User: The target is small ribosomal subunit protein bS6 from Candidatus Levybacteria. Its site is mostly beta sheet, with greasy side chains lying among charged and polar ones. How can a nanobody cover the first kind while satisfying the second?

Target: MRKYQLVVVLKPDLKKDQKDKLFTDVKKLMGNVSGDKLESLGEKKLSYPIKRERRGEFAVLAFEADNIAQDFNKRIGIKEEVLRHLLVRN

Starting nanobody: QVQLVESGGGLVQAGGSLRLSCAASRRDAIILNMAWFRQAPGKEREFVAKIDLITRTTTYGDSVKGRFTISRDNAEYLVYLQMDSLKPEDTAVYYCAALVVEDPPDGLRAYIYWGQGTQVTVSS

Modelled complex:
């Protein structure tokens, strides 16, 4: 198992249930992950507008996996709630 | 951009202790982990310790495990390296490093930032 961190920039003003569903979907897109921990870093101004948003909520999902689905980056990029993402391997 | 400032280096007798500190210059930066590396003259840079700032987990190099402890301040991007039971072999320049996520126009990117280093000298 390898350790990963997924950094996301989310649309502002998402409600808790919207975020819960989003991260359930995101984990399904990754495949088989374990030991996940989500931390919100709060809302911040964006350096450039993304999907007409000038603010976004930054969050990091830490988790473990043997591998990540090859199409993960493409499929998470389609999610309306996700303005940006970056997958980092520890 | 992020600047890392180390402090706490110096001269100490073998068996003694030192505590190094590393502070990040920007509190709005997204830092995923912070780490210590060291480099002795004529040797390659060696991993010493790392702390994951999300999970709070720590990792140590084999040569320092059990003697060194990495920790963080709760409210700040301030990380400590407590070095106990120091040996002459620990003599090196100690560098702080941070894995930082930035948001440039073309998307999120991760960068490694390095401090200037602080000298630790352990006399026999």
């Amino acid at each position: 198992m390898r350790k990963y961190q997924l950094v996301v920039v989310l649309k502002p003003d998402l409600k808790k249930d919207q975020k819960d569903k989003l991260f359930t979907d995101v984990k399904k897109l990754m495949g088989n992950v374990s030991g996940d921990k989500l931390e919100s870093l709060g809302e911040k101004k964006l350096s450039y507008p993304i999907k007409r948003e000038r603010r976004g909520e930054f969050a990091v999902l830490a988790f473990e996996a043997d591998n990540i689905a090859q199409d993960f980056n493409k499929r998470i990029g389609i999610k309306e709630e996700v303005l940006r993402h970056l997958l980092v391997r520890n | 951009q992020v600047q890392l400032v180390e402090s706490g280096g110096g001269l100490v007798q073998a068996g003694g202790s030192l505590r190094l500190s590393c502070a990040a210059s920007r509190r709005d930066a997204i830092i995923l982990n912070m780490a210590w590396f060291r480099q002795a003259p004529g040797k390659e840079r060696e991993f010493v310790a790392k702390i994951d700032l999300i999970t709070r987990t720590t990792t140590y190099g084999d040569s320092v495990k059990g003697r060194f402890t990495i920790s963080r301040d709760n409210a700040e991007y301030l990380v400590y390296l407590q070095m106990d039971s120091l040996k002459p072999e620990d003599t090196a320049v100690y560098y702080c490093a941070a894995l930082v996520v930035e948001d440039p126009p073309d998307g999120l990117r991760a960068y490694i930032y390095w401090g200037q280093g602080t000298q630790v000298t352990v006399s026999s």

Expert: Substitutions let us explore that. All structures and outcomes here come from prediction, not measurement. Numbering is sequential along each chain, without an antibody scheme. Substitutions are always in the binder, and each variant is compared with the parent, the best design so far.

User: Asp28 in CDR1 grazes target Lys44. Is the effect of Asp28Asn on affinity positive, negative, or null?

Expert: Null, as predicted, so the parent stays. Asn28 makes no lasting contact, suggesting this charge matters little.

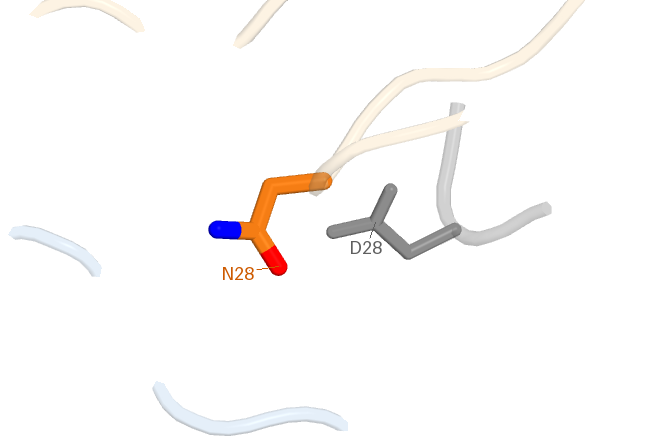
Asp28Asn, with the old side chain gray and the new orange; target residues, blue in close-ups, are too distant to appear. These views use one predicted model apiece and draw its polar contacts as dashes; the text goes by what most predictions agree on, which may be fewer bonds.

User: In CDR3, Pro104 and Pro105 make backbone hydrogen bonds to target Arg84, and Pro105 rests on target Tyr48. Is binding better with Pro104Leu and Pro105Phe?

Expert: Yes, predicted binding is better, and this becomes the parent. Those contacts persist. Binder Asp103 gains contacts with target Ser47 and Phe58, while Asn33 loses its bond to target Asn90. Removing prolines may let the loop settle, but neither substitution can be credited alone.

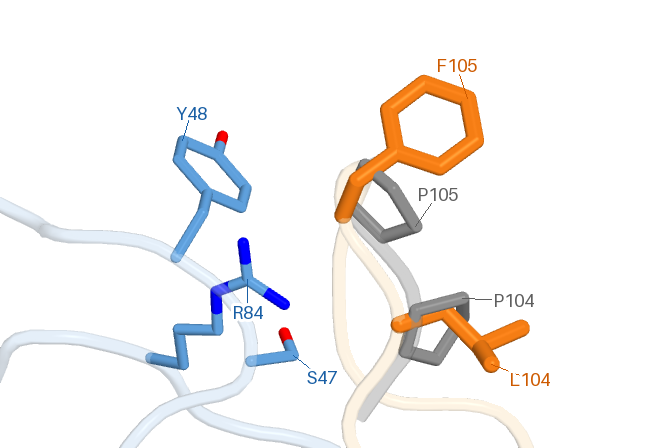
Pro104Leu and Pro105Phe beside target Ser47, Tyr48 and Arg84.

User: Asp103 hydrogen-bonds to target Ser47, touches Phe58 and forms a salt bridge with Arg84. Does Asp103Glu sacrifice binding strength?

Expert: No, predicted strength improves, and Glu103 is carried forward. It loses the salt bridge but still bonds to target Ser47, lying against Leu46, Ser47 and Phe58. Binder Asn33 regains its bond. The extra methylene probably improves packing.

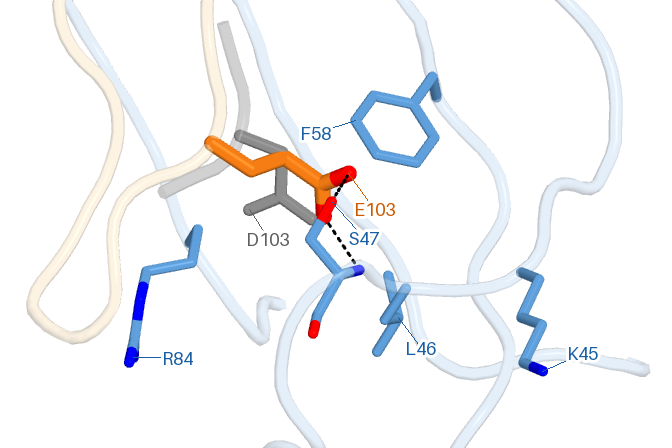
Asp103Glu among target Leu46, Ser47, Phe58 and Arg84.

User: Phe105 rests on target Tyr48, and Asp106 brushes target Arg84. How do Phe105Ser and Asp106Pro affect the bound state?

Expert: The modelled bound state is destabilised. Ser105 still meets target Tyr48, and Pro106 adds backbone bonds to target Tyr48 and Arg84, so the contacts do not explain the loss.

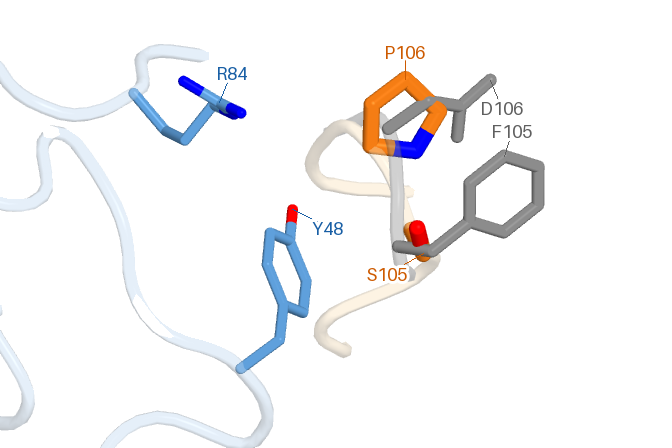
Phe105Ser and Asp106Pro beside target Tyr48 and Arg84.

User: Ile30 touches target Leu41 and Phe58, Asp52 bonds to target Gln5 and Asn90, and Val101 covers target Val7 and Leu86. Is the effect of Ile30Val, Asp52Tyr and Val101Pro, together with Asp106Pro, positive, negative, or null?

Expert: Strongly negative for predicted affinity. Val30 keeps its partners, but Tyr52 loses both hydrogen bonds and Pro101 loses target Leu86. Those losses, or a proline-stiffened CDR3, could be responsible.

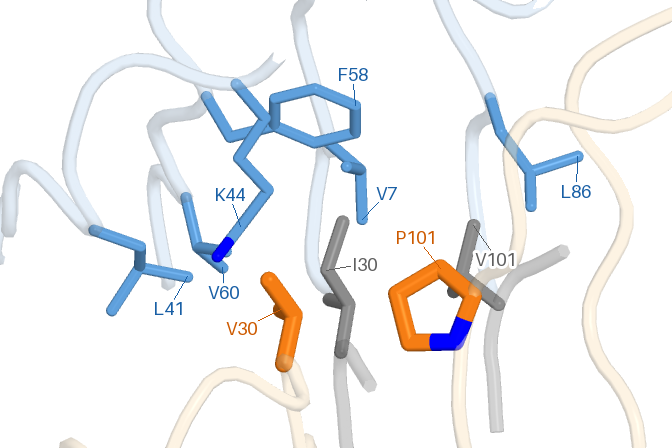
Ile30Val and Val101Pro near target Val7, Leu41, Phe58 and Leu86.

User: Leu108 nestles against target Val7, Val9, Arg84, His85 and Leu86, while Ala110 skims target Leu86 and Val88. Is binding better with Leu108Phe and Ala110Ser, plus Ile30Leu and Glu103Gly?

Expert: No, it is predicted to be worse. Gly103 has no steady contact, Phe108 misses target Val7 and Val9, and Leu30 trades target Phe58 for Val7. Ser110 settles on target Val88, but the lost contacts probably outweigh the gains.

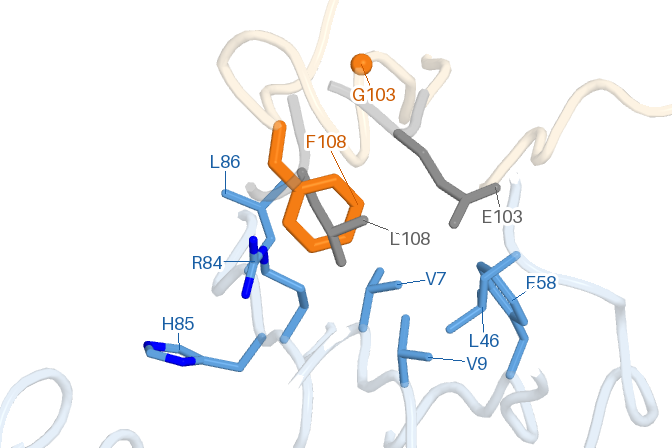
Leu108Phe and Glu103Gly near target Val7, Val9, Leu46 and Phe58.

User: Asn33 bonds to target Asn90, and Leu104 grazes target Tyr48. Do Asn33Asp and Leu104Pro, with Glu103Asp and Phe105Ala, sacrifice strength?

Expert: Yes, much predicted strength is sacrificed. Asp103 recovers the salt bridge but loses its packing, and binder residues 33 and 52 both stop bonding to target Asn90. Weakening two regions together may explain the large drop.

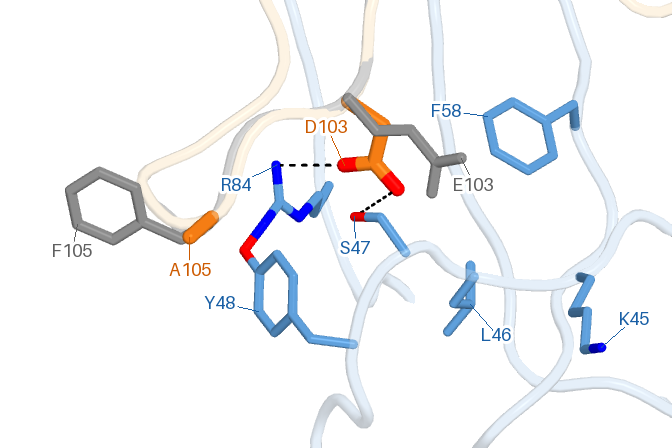
Glu103Asp and Phe105Ala near target Ser47, Tyr48 and Arg84.

User: Leu32 sits on target Gln5, Val7, Val60 and Val88. How would you characterise the impact of Leu32Ile and Phe105Tyr?

Expert: The computed bound state is destabilised. Tyr105 retains target Tyr48, whereas Ile32 keeps only target Gln5. Branching nearer the backbone plausibly fits the valine patch poorly, though that substitution is not isolated.

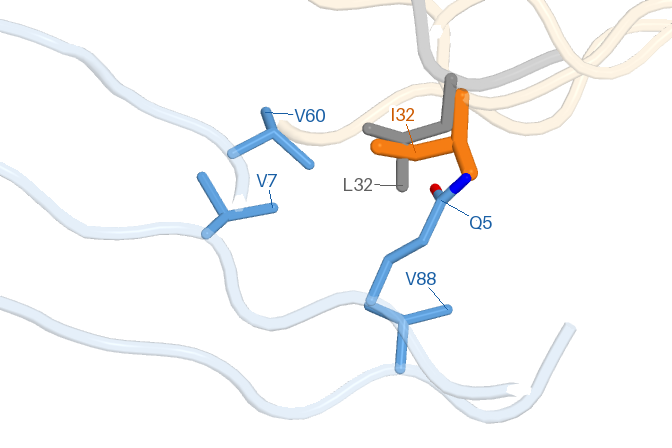
Leu32Ile near target Gln5, Val7, Val60 and Val88.

User: Ile112 has no stable target contact. Is the effect of Ile112Asp, with Asn33Arg, Glu103Asp and Leu104Pro, positive, negative, or null?

Expert: About null in the prediction, so the parent stays. Arg33 keeps the bond to target Asn90, and Asp103 shifts to target Tyr48 and Arg84, which may offset losing glutamate's contacts.

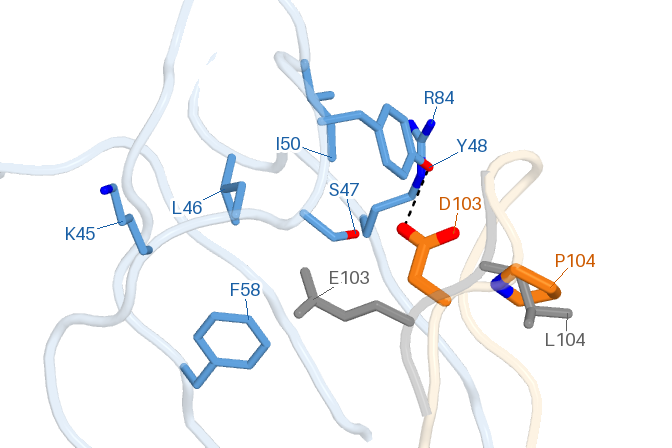
Glu103Asp and Leu104Pro near target Ser47, Tyr48 and Arg84.

User: In CDR2, Leu53 grazes target Glu39, while Arg56 pairs with that glutamate but lies near target Lys37, a like charge. Is binding better with Leu53Phe and Arg56Lys, plus Asp28Asn and Leu104Glu?

Expert: Yes, modelled binding is better, and all four enter the parent. The contacts do not show why. Lys56 loses the salt bridge and remains near target Lys37, the other three make little or no contact, and binder Asn33 loses its bond.

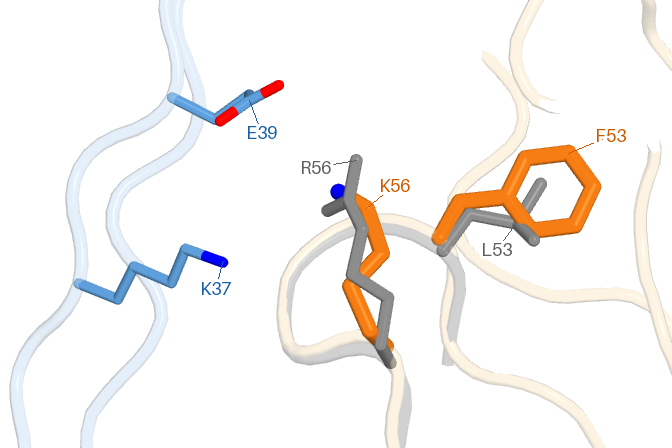
Arg56Lys and Leu53Phe near target Lys37 and Glu39.

User: Asn33 now only brushes target Asn90, as Arg109 does target Leu86. Do Asn33Thr and Arg109Leu sacrifice strength?

Expert: Yes, predicted strength falls. Both new residues remain marginal at the interface, leaving the cause unclear.

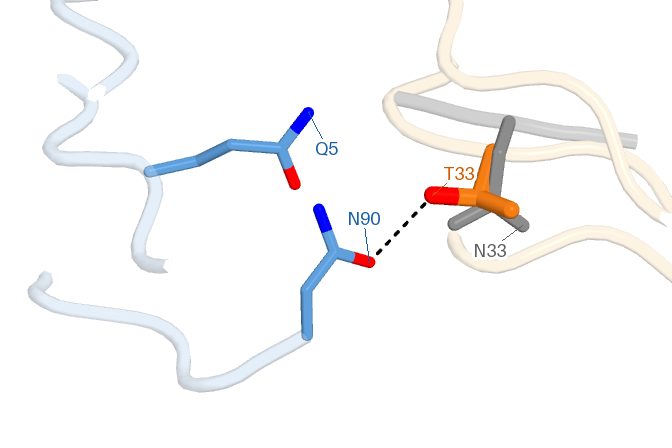
Asn33Thr near target Gln5 and Asn90.

User: Leu108 still lies between target Val7, Val9 and the strand bearing Leu86. What does Leu108Gln do to the bound state?

Expert: It is predicted to be greatly destabilised. Gln108 merely skims target Leu86, and binder Leu32 and Glu103 lose some contacts too. A polar amide is probably costly to bury on this greasy patch.

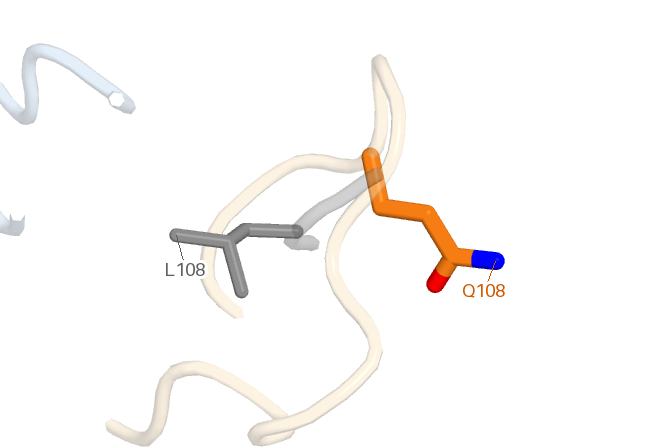
Leu108Gln, with the old binder overlaid on the new pose and no target residue near enough to draw.

User: Glu104 grazes target Tyr48, while Asp106 and Gly107 graze target Arg84. Is the effect of Glu104Gln, Asp106Glu and Gly107Glu, with Glu103Asp, positive, negative, or null?

Expert: Negative for computed affinity. Glu106 gains contacts with target Tyr48 and Arg84, but Asp103 no longer reaches target Leu46. The shorter side chain, or losing glycine's flexibility, may contribute.

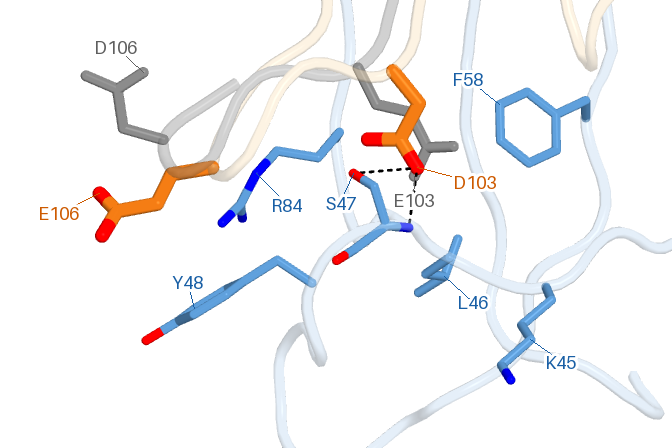
Glu103Asp and Asp106Glu near target Leu46, Tyr48 and Arg84.

User: Ile54 covers target Glu39, Val60 and Ala62, with a backbone bond to Lys37. Is binding better with Ile54Phe, alongside Asn28Tyr, Leu32His and Asp52Leu?

Expert: No, it is predicted to be far worse. Phe54 loses target Lys37 and Ala62. His32 bonds to target Gln5 but leaves Val7 and Val60, and Leu52 cannot make aspartate's hydrogen bond. Poorer coverage of the sheet is a likely cause.

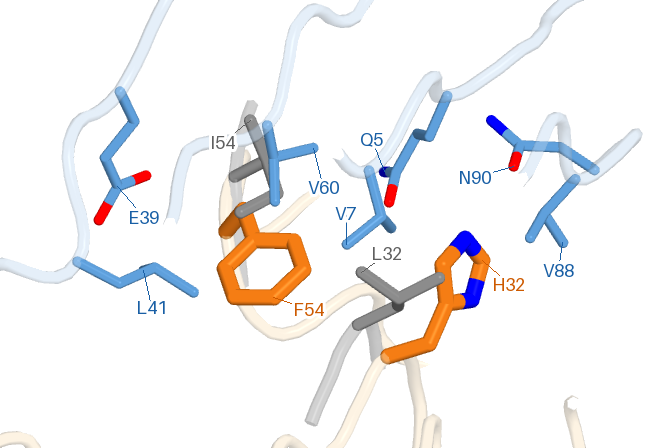
Ile54Phe and Leu32His near target Gln5, Val7, Glu39 and Val60.

User: Thr55 lightly touches target Lys37 and Ala62. Does Thr55Leu, with Ile54Val, Asp106Trp and Ala110Ile, sacrifice strength?

Expert: Yes, expected strength drops sharply. Val54 loses target Glu39, yet Leu55 and Ile110 gain packing, and Trp106 stays peripheral. These contacts hardly account for so large a fall.

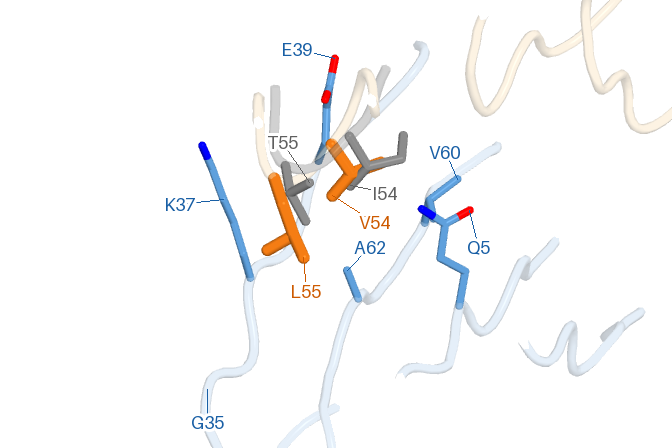
Ile54Val and Thr55Leu near target Lys37, Glu39, Val60 and Ala62.

User: Phe105 rests on target Tyr48, its backbone bonded to target Arg84. How would you characterise the impact of Phe105Pro?

Expert: The modelled bound state is essentially unaltered, and the parent stays. Proline keeps both contacts, suggesting that an aromatic ring is unnecessary here.

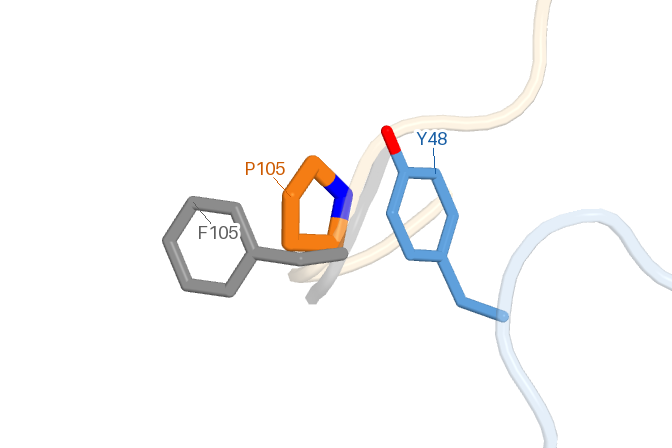
Phe105Pro beside target Tyr48.

User: Which design is best overall?

Expert: The one carrying Asp28Asn, Leu53Phe, Arg56Lys, Asp103Glu, Pro104Glu and Pro105Phe. Its predicted binding is far better than the starting design's, and its interface is confidently modelled.

Final nanobody: QVQLVESGGGLVQAGGSLRLSCAASRRNAIILNMAWFRQAPGKEREFVAKIDFITKTTTYGDSVKGRFTISRDNAEYLVYLQMDSLKPEDTAVYYCAALVVEEEFDGLRAYIYWGQGTQVTVSS

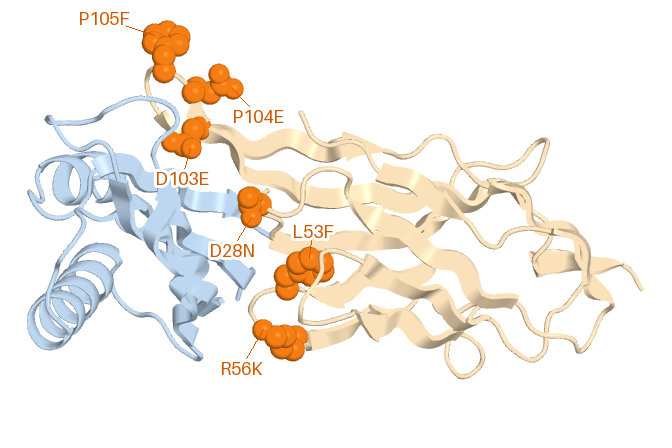
The final complex, with the target pale blue, the binder pale orange and side chains differing from the start as orange spheres.

User: What does this target want from a binder?

Expert: The predictions favor aliphatic side chains across the sheet, at binder Ile30, Leu32, Ile54, Val101 and Leu108. The evidence is clearest for Leu108, since the others change only in combinations. At the edge, they favor Glu103, long enough to lie on target Leu46 and Phe58 while bonding to Ser47, although one combination tolerates aspartate. Binder Asp52 supplies a hydrogen bond to target Gln5, and either phenylalanine or proline at binder position 105 covers target Tyr48.

They disfavor polar groups on the valine patches and combinations that reshape the side chains already fitted there. An added salt bridge or extra peripheral packing does not reliably improve predicted binding.